Biochemist: The target is the crAss001_48 related protein from Providencia, or possibly one domain of it: MKNRNQQLLNDSALLDLRIRYLVKFIQSRVYQKLPDSEKGLFESQLYSMKTLSSILKMRVDIVNSGK

The starting nanobody, numbered sequentially like the target, is: QVQLVESGGGLVQAGGSLRLSCAASGRTDGIYDMGWFRQAQGKEREFVATIAWFDTFAYYTNSVKGRFTISRDDATNTVYLQMNSLKPEDTAIYYCAATTDPSLLLALGTGSYAYWGQGTQVTVSS

Predicted starting complex, target first:
Amino acid sequence: MKNRNQQLLNDSALLDLRIRYLVKFIQSRVYQKLPDSEKGLFESQLYSMKTLSSILKMRVDIVNSGK
Amino acid sequence: QVQLVESGGGLVQAGGSLRLSCAASGRTDGIYDMGWFRQAQGKEREFVATIAWFDTFAYYTNSVKGRFTISRDDATNTVYLQMNSLKPEDTAIYYCAATTDPSLLLALGTGSYAYWGQGTQVTVSS
């Protein structure tokens, strides 16, 4: 149980860090030169990652509250 | 085929500084993020720092944050690790590594890196 809770915290933090990386990439000049189809995939990836991050944070809140 | 060559290692007293360099050569058009790992005697190779290929986004393991700075020179395909305020626990073989997959977001594990240098020894004496 403690190992699972620590893994959840670690996974949530790593996901947030990767979200920050992808946001910076999407804002970069390198990204601007990509084909529209690839841009669409990265934007969809970012949306999915943000949704997952919200879910992981809700799970962390449940663990911290003892529910 | 890519070759990574580290340099700049050596013996230094605690509190001192060293600057490591990693020069990439060969087919470098497929190299993306570059980073540093280290391996102390009797321990597993651990992540130190990485720098993103698309800008100056950098990430550091907690134990070196504020003391080490990773940077890159796009013109020469060279990455640097400036190591300040060195401690005896920083003693290790330092390895340069590079990814080849741009879809890997912030590669922190050894398995995410395709190319590796031979390593350079850093020894910090007290």
């Amino acid at each position: 149980m403690k190992n699972r809770n620590q893994q959840l915290l670690n996974d949530s933090a790593l996901l947030d860090l990767r979200i920050r990386y992808l946001v910076k990439f999407i804002q970069s000049r390198v990204y601007q030169k990509l084909p529209d189809s690839e841009k669409g995939l990265f934007e969809s990836q970012l949306y999915s990652m943000k949704t997952l991050s919200s879910i992981l944070k809700m799970r962390v809140d449940i663990v911290n509250s003892g529910k | 085929q890519v070759q990574l060559v580290e340099s700049g290692g050596g013996l230094v007293q605690a509190g001192g500084s060293l600057r490591l360099s990693c020069a990439a050569s060969g087919r470098t058009d497929g190299i993306y993020d570059m980073g540093w790992f280290r391996q102390a005697q009797g321990k597993e190779r651990e992540f130190v720092a990485t720098i993103a290929w698309f800008d100056t986004f950098a990430y550091y393991t907690n134990s070196v944050k504020g003391r080490f700075t990773i940077s890159r020179d796009d013109a020469t395909n060279t990455v640097y690790l400036q190591m300040n305020s060195l401690k005896p626990e920083d003693t290790a073989i330092y390895y340069c590594a590079a990814t080849t997959d741009p879809s890997l977001l912030l590669a922190l594990g050894t398995g995410s890196y395709a190319y590796w240098g031979q390593g350079t020894q850093v020894t910090v004496s007290s």

Structural biologist: All structures and binding outcomes here are computed rather than measured.

Biochemist: How would you describe the impact of the first step, F57L+Y59A+L106D, on binding?

Structural biologist: Strongly negative, by prediction. In the starting design, our reference, CDR2's F57 rests against target R20, Y21 and K24, Y59 against target L17, and CDR3's L106 against target L17 and Y21. The variant has no reliable placement, perhaps because it removes two rings and puts a charge against a hydrophobic patch.

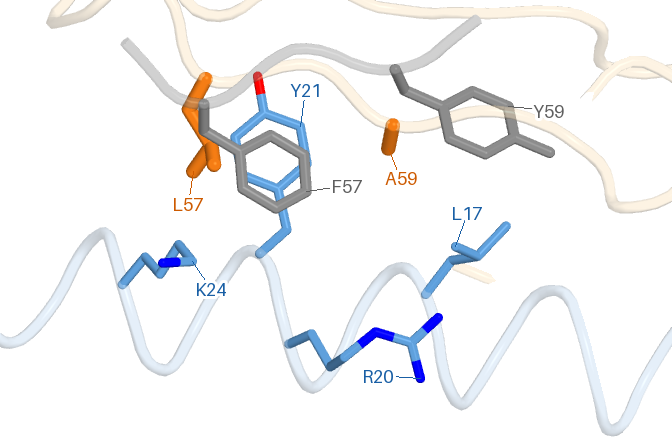
F57L and Y59A with target L17, R20, Y21 and K24; old side chains are gray, new ones orange and target residues blue. Only one of the repeated predictions is pictured each time, with dashes for its possible hydrogen bonds; only those that persist from model to model count as bonds in the text.

Biochemist: Does Y59R+L104Y+L106G improve complementarity at the interface?

Structural biologist: No, predicted binding worsens sharply, and the binding mode becomes uncertain. Binder L104 has no stable contact to lose, but Y59 and L106 both cover target L17. A charged arginine and a glycine probably make poor cover for that leucine.

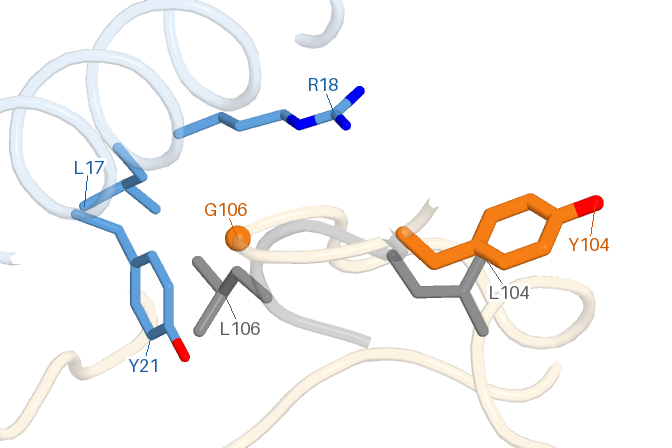
L106G and L104Y with target L17, R18 and Y21.

Biochemist: What's the verdict on F54G+Y59G+L106M?

Structural biologist: Unfavourable, with much weaker predicted binding and no trustworthy pose. CDR2's F54 normally lies across target Y21, K24, F25 and S28. Methionine keeps binder position 106 hydrophobic, but the two glycines remove aromatic surface and may loosen the loop.

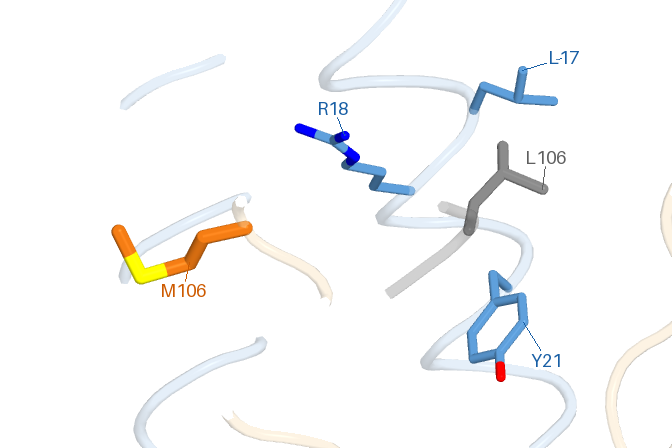
L106M overlaid on the earlier pose, with target L17, R18 and Y21.

Biochemist: How does D55S+T99V+L104D affect binding?

Structural biologist: Very negatively, most likely; the model finds no convincing complex. Binder D55 only grazes target K24, and CDR3's T99 and L104 make no lasting contact, so the contacts don't explain this.

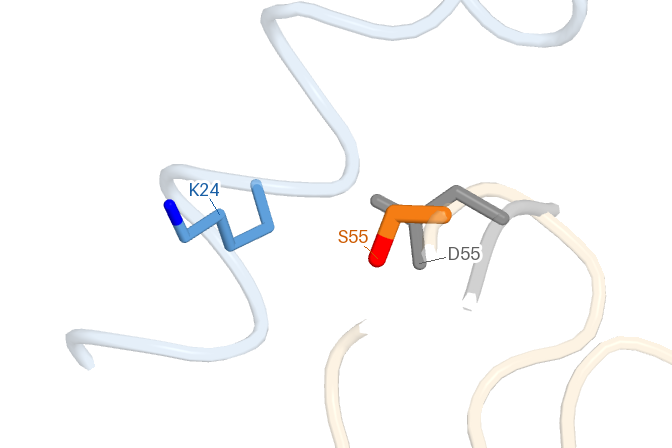
D55S with target K24.

Biochemist: Does Y32M+D55S+A107P improve the fit?

Structural biologist: Yes, predicted binding improves, and this becomes the reference. CDR1's Y32 has no regular contact, whereas M32 reaches target F25; flexible methionine often fits well against aromatic rings. Binder P107 newly brushes target Y21, and S55, like D55, skims target K24. Binder W53 loses target V30 and F57 loses target K24. No swap can take sole credit.

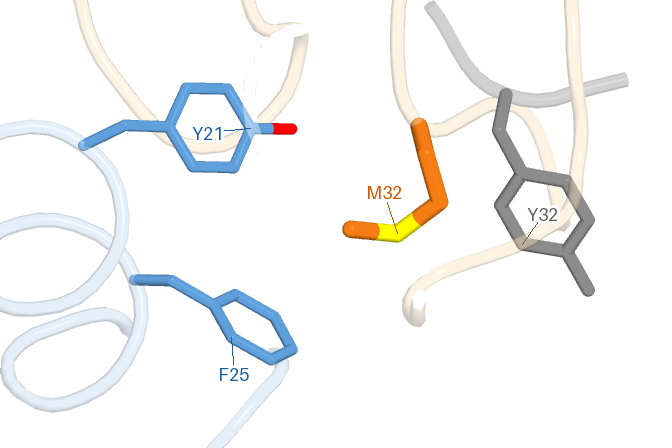
Y32M with target Y21 and F25.

Biochemist: And the verdict on L105V+L106E?

Structural biologist: Unfavourable: predicted binding is far weaker, with no dependable pose. In the reference, both CDR3 leucines hydrogen-bond to target R18 through their backbones. L105 also meets target Y21, L22 and M49, and L106 meets target L17, R18 and Y21. Valine may be too short, and glutamate costly to bury even near an arginine.

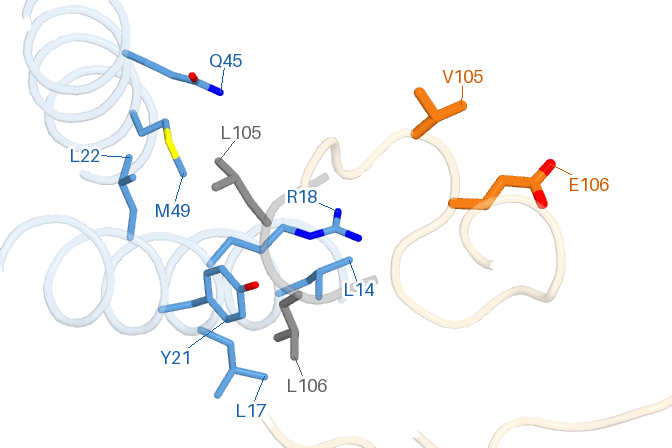
L105V and L106E overlaid on the earlier pose, with target L17, R18, Y21, L22 and M49.

Biochemist: What impact does M32L+F57Y have?

Structural biologist: A large negative one, most likely, leaving the placement unresolved. Binder M32 touches target F25, and F57 touches target R20 and Y21. Branched leucine might fit less easily, or tyrosine's hydroxyl might intrude; this step cannot separate them.

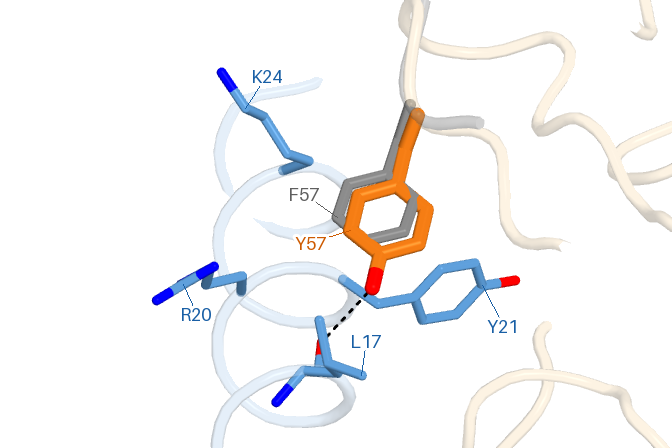
F57Y with target L17, R20, Y21 and K24.

Biochemist: Does D33N+L104I make a better interface?

Structural biologist: Yes, binding improves in the prediction, so both swaps join the reference. CDR1's N33 keeps the aspartate's hydrogen bond and packing with target Y21, without the charge. Binder I104 now grazes that tyrosine, and P107 settles against it. Fuller enclosure of the ring may explain the gain.

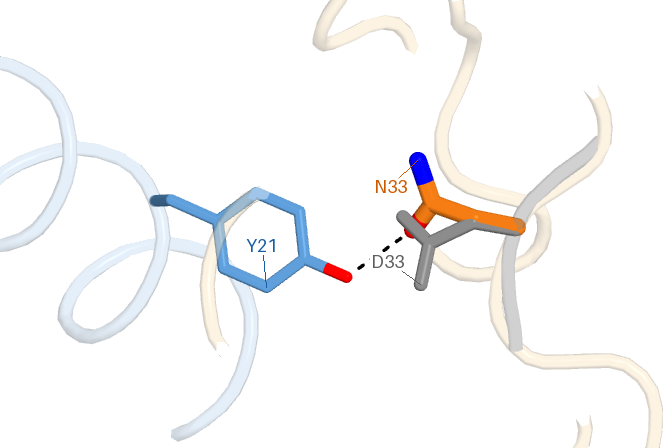
D33N with target Y21.

Biochemist: What's the verdict on N33L+F57M+L105G?

Structural biologist: Unfavourable, with far weaker computed binding and no credible pose. Leucine cannot supply binder N33's hydrogen bond to target Y21, methionine lacks F57's flat ring, and glycine removes L105's reach to target Y21, L22 and M49. Any of these could matter.

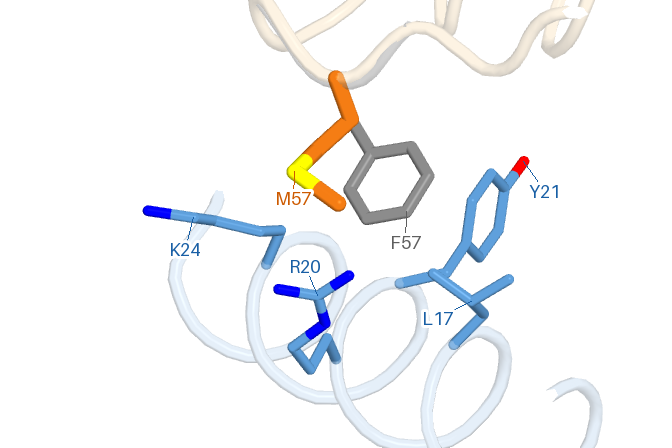
F57M overlaid on the earlier pose, with target L17, R20, Y21 and K24.

Biochemist: How would you describe the impact of F57Y+Y59F+L105I?

Structural biologist: Negligible, most likely, so the reference stays. Binder Y57 keeps target R20 and Y21, adds K24 and hydrogen-bonds to the backbone of target L17, whose contact with position 59 survives. Binder I105 retains the backbone bond to target R18 and trades target M49 for F42 and R18 packing. Tyrosine can evidently fit at 57, casting suspicion on M32L in the earlier pair.

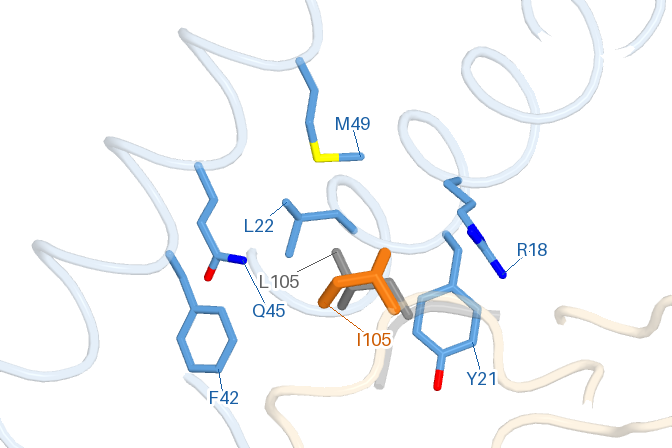
L105I with target R18, Y21, L22, F42 and M49.

Biochemist: Does F54P+P102T improve complementarity?

Structural biologist: No, modelled binding worsens greatly, with no clear docking position. Binder F54 and CDR3's P102 both lean on target F25, and F54 also covers target Y21, K24 and S28. Besides losing a ring, adding one proline and removing another could reshape both loops.

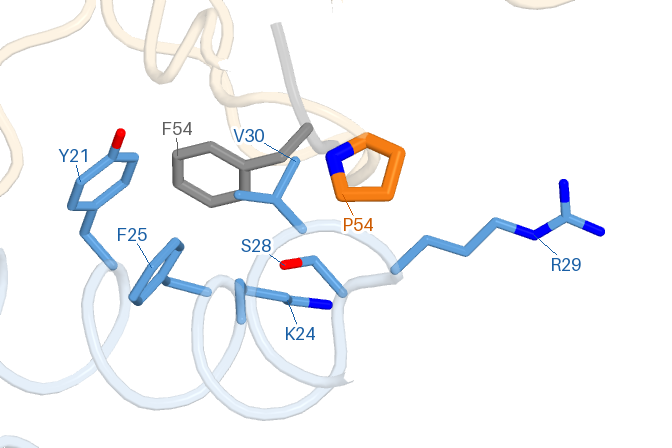
F54P with target Y21, K24, F25 and S28.

Biochemist: Your verdict on T99G+I104D+G109D?

Structural biologist: Favourable: predicted binding improves, giving a new reference. None of the three new CDR3 residues steadily touches the target, and I104's slight contact with target Y21 disappears. Elsewhere, binder M32 gains packing and a backbone hydrogen bond with Y21, and A52 also meets it. Binder N33 loses its bond and packing there, and F54 leaves target K24. The effect seems indirect, perhaps through loop shape. D104 appeared in an earlier losing step, so context probably matters.

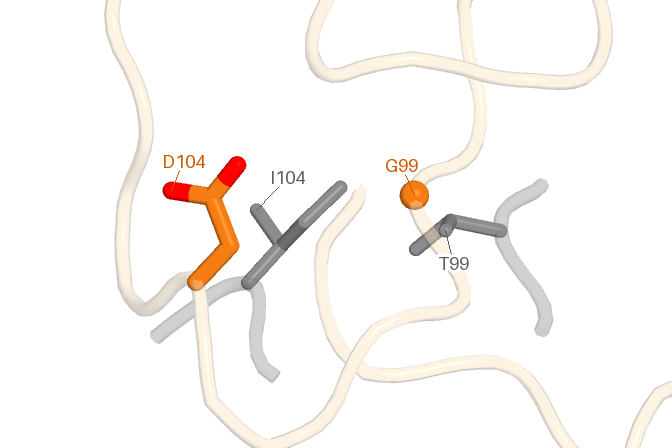
I104D and T99G, with no target residue close enough to be drawn.

Biochemist: What does M32Y+N33D+D109G do to binding?

Structural biologist: The predicted effect is strongly negative, although all three restore starting residues. Binder Y32 touches target F25 and V30 but loses methionine's hold on target Y21. Binder D33 bonds to Y21 again, while A52's packing and W53's backbone bond there vanish; G109 remains out of contact. New packing by binder F54 and L105 apparently cannot compensate.

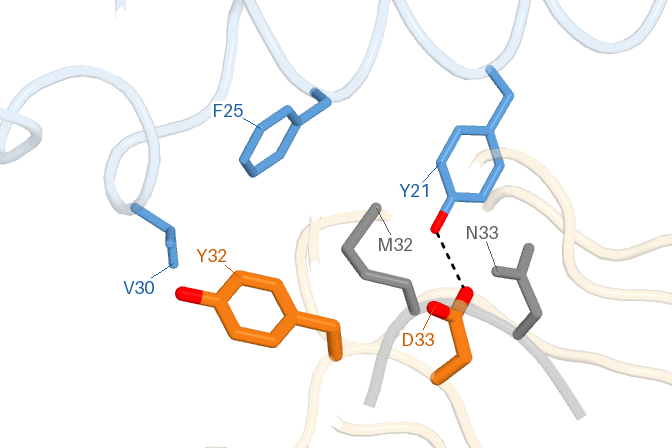
M32Y and N33D with target Y21, F25 and V30.

Biochemist: Does F57A+L105F improve the fit?

Structural biologist: No, binding is predicted to worsen greatly. Binder F57 spans target L17, R20 and Y21, whereas alanine just grazes L17. Binder F105 keeps leucine's contacts and adds target F42, but M32 stops packing against target Y21. The missing ring at 57 is the likelier cause, though it isn't tested alone.

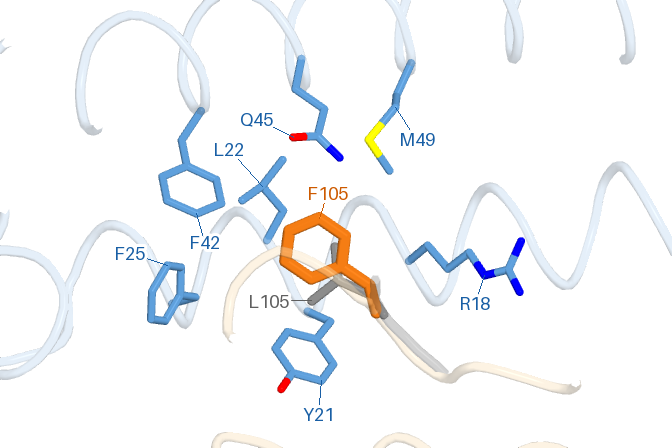
L105F with target R18, Y21, L22 and F42.

Biochemist: What's the verdict on M32V+Y59F+S103L?

Structural biologist: Unfavourable, with much weaker expected binding. The shorter V32 hardly reaches target Y21, losing the backbone bond there and the contact with target F25. Binder F59 keeps target L17 but loses L14, and L103 keeps target F42 but loses serine's backbone bond to target Q45. Backbone bonds from binder W53 and L106 also go, as does L108's contact with target L14, suggesting a broader shift despite extra packing by N33 and F54.

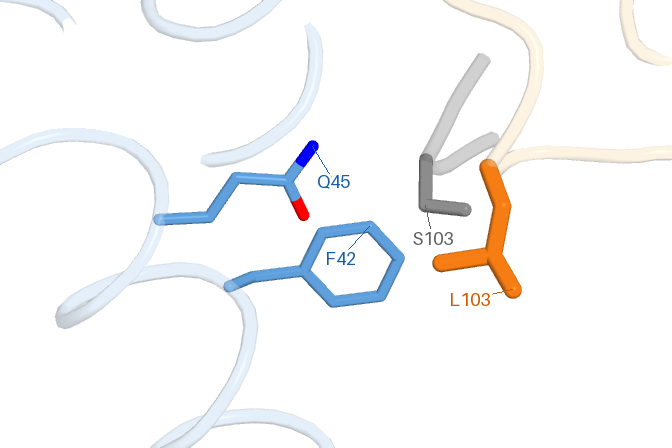
S103L with target F42 and Q45.

Biochemist: And the impact of M32F+G99D+L108R?

Structural biologist: Strongly negative, most likely, with no reliable complex. A rigid ring replaces binder M32 against target Y21 and F25, and a charge replaces CDR3's L108 against target L14; either might fit badly. Binder G99 has no steady contact, but aspartate could constrain the loop.

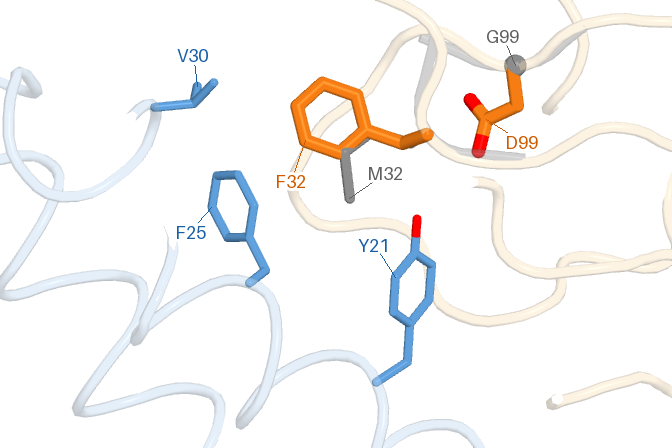
M32F and G99D overlaid on the earlier pose, with target Y21, F25 and V30.

Biochemist: Does M32I+L105S+L108Y improve complementarity?

Structural biologist: No, predicted binding falls steeply and the pose is uncertain. Isoleucine branches near the backbone where binder M32 meets target Y21 and F25. Small, polar serine probably cannot replace L105 against target R18, Y21 and L22, and tyrosine may be too bulky beside target L14.

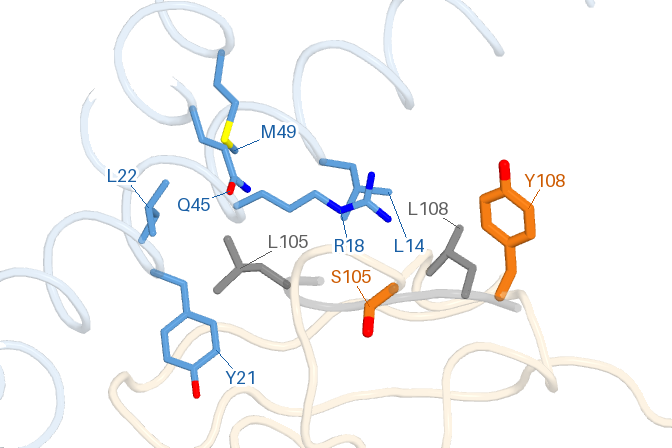
L105S and L108Y overlaid on the earlier pose, with target L14, R18, Y21 and L22.

Biochemist: Which design comes out best overall?

Structural biologist: The reference carrying Y32M+D33N+D55S+T99G+L104D+A107P+G109D, with a confidently modelled interface and far better predicted binding than the start: QVQLVESGGGLVQAGGSLRLSCAASGRTDGIMNMGWFRQAQGKEREFVATIAWFSTFAYYTNSVKGRFTISRDDATNTVYLQMNSLKPEDTAIYYCAAGTDPSDLLPLDTGSYAYWGQGTQVTVSS

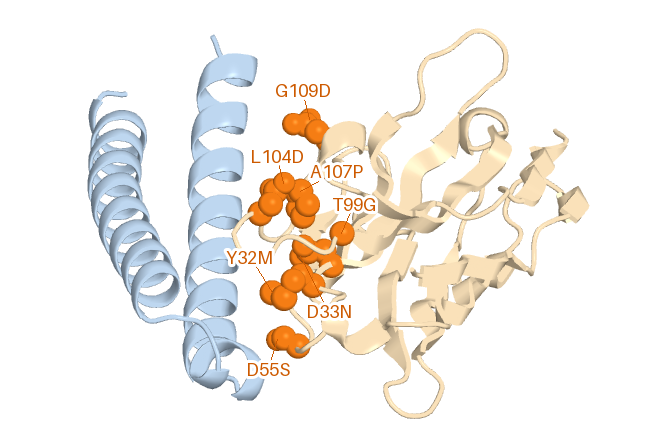
The final complex, with the target pale blue, the binder pale orange and side chains that differ from the start as orange spheres.

Biochemist: So what does this target want from a binder?

Structural biologist: The predictions favour hydrophobic cover of its helical surface, centred on target Y21. Binder M32, A52, F54, F57, L105 and L106 surround that ring. Binder Y59 and L108 cover target L14, while P102 meets target F25 and F42. Backbone hydrogen bonds link binder M32 and W53 to target Y21, L105 and L106 to target R18, and S103 to target Q45.

On the binder, they favour methionine at 32, aromatic rings at 54, 57 and 59, and leucines at 105, 106 and 108. Y57, F59 and I105 are tolerated together, and acidic residues can sit outside the contact surface at 104 and 109. They disfavour replacing M32, shrinking the rings, or putting tiny or charged side chains in place of those leucines. Every step combines swaps, so each preference remains an inference.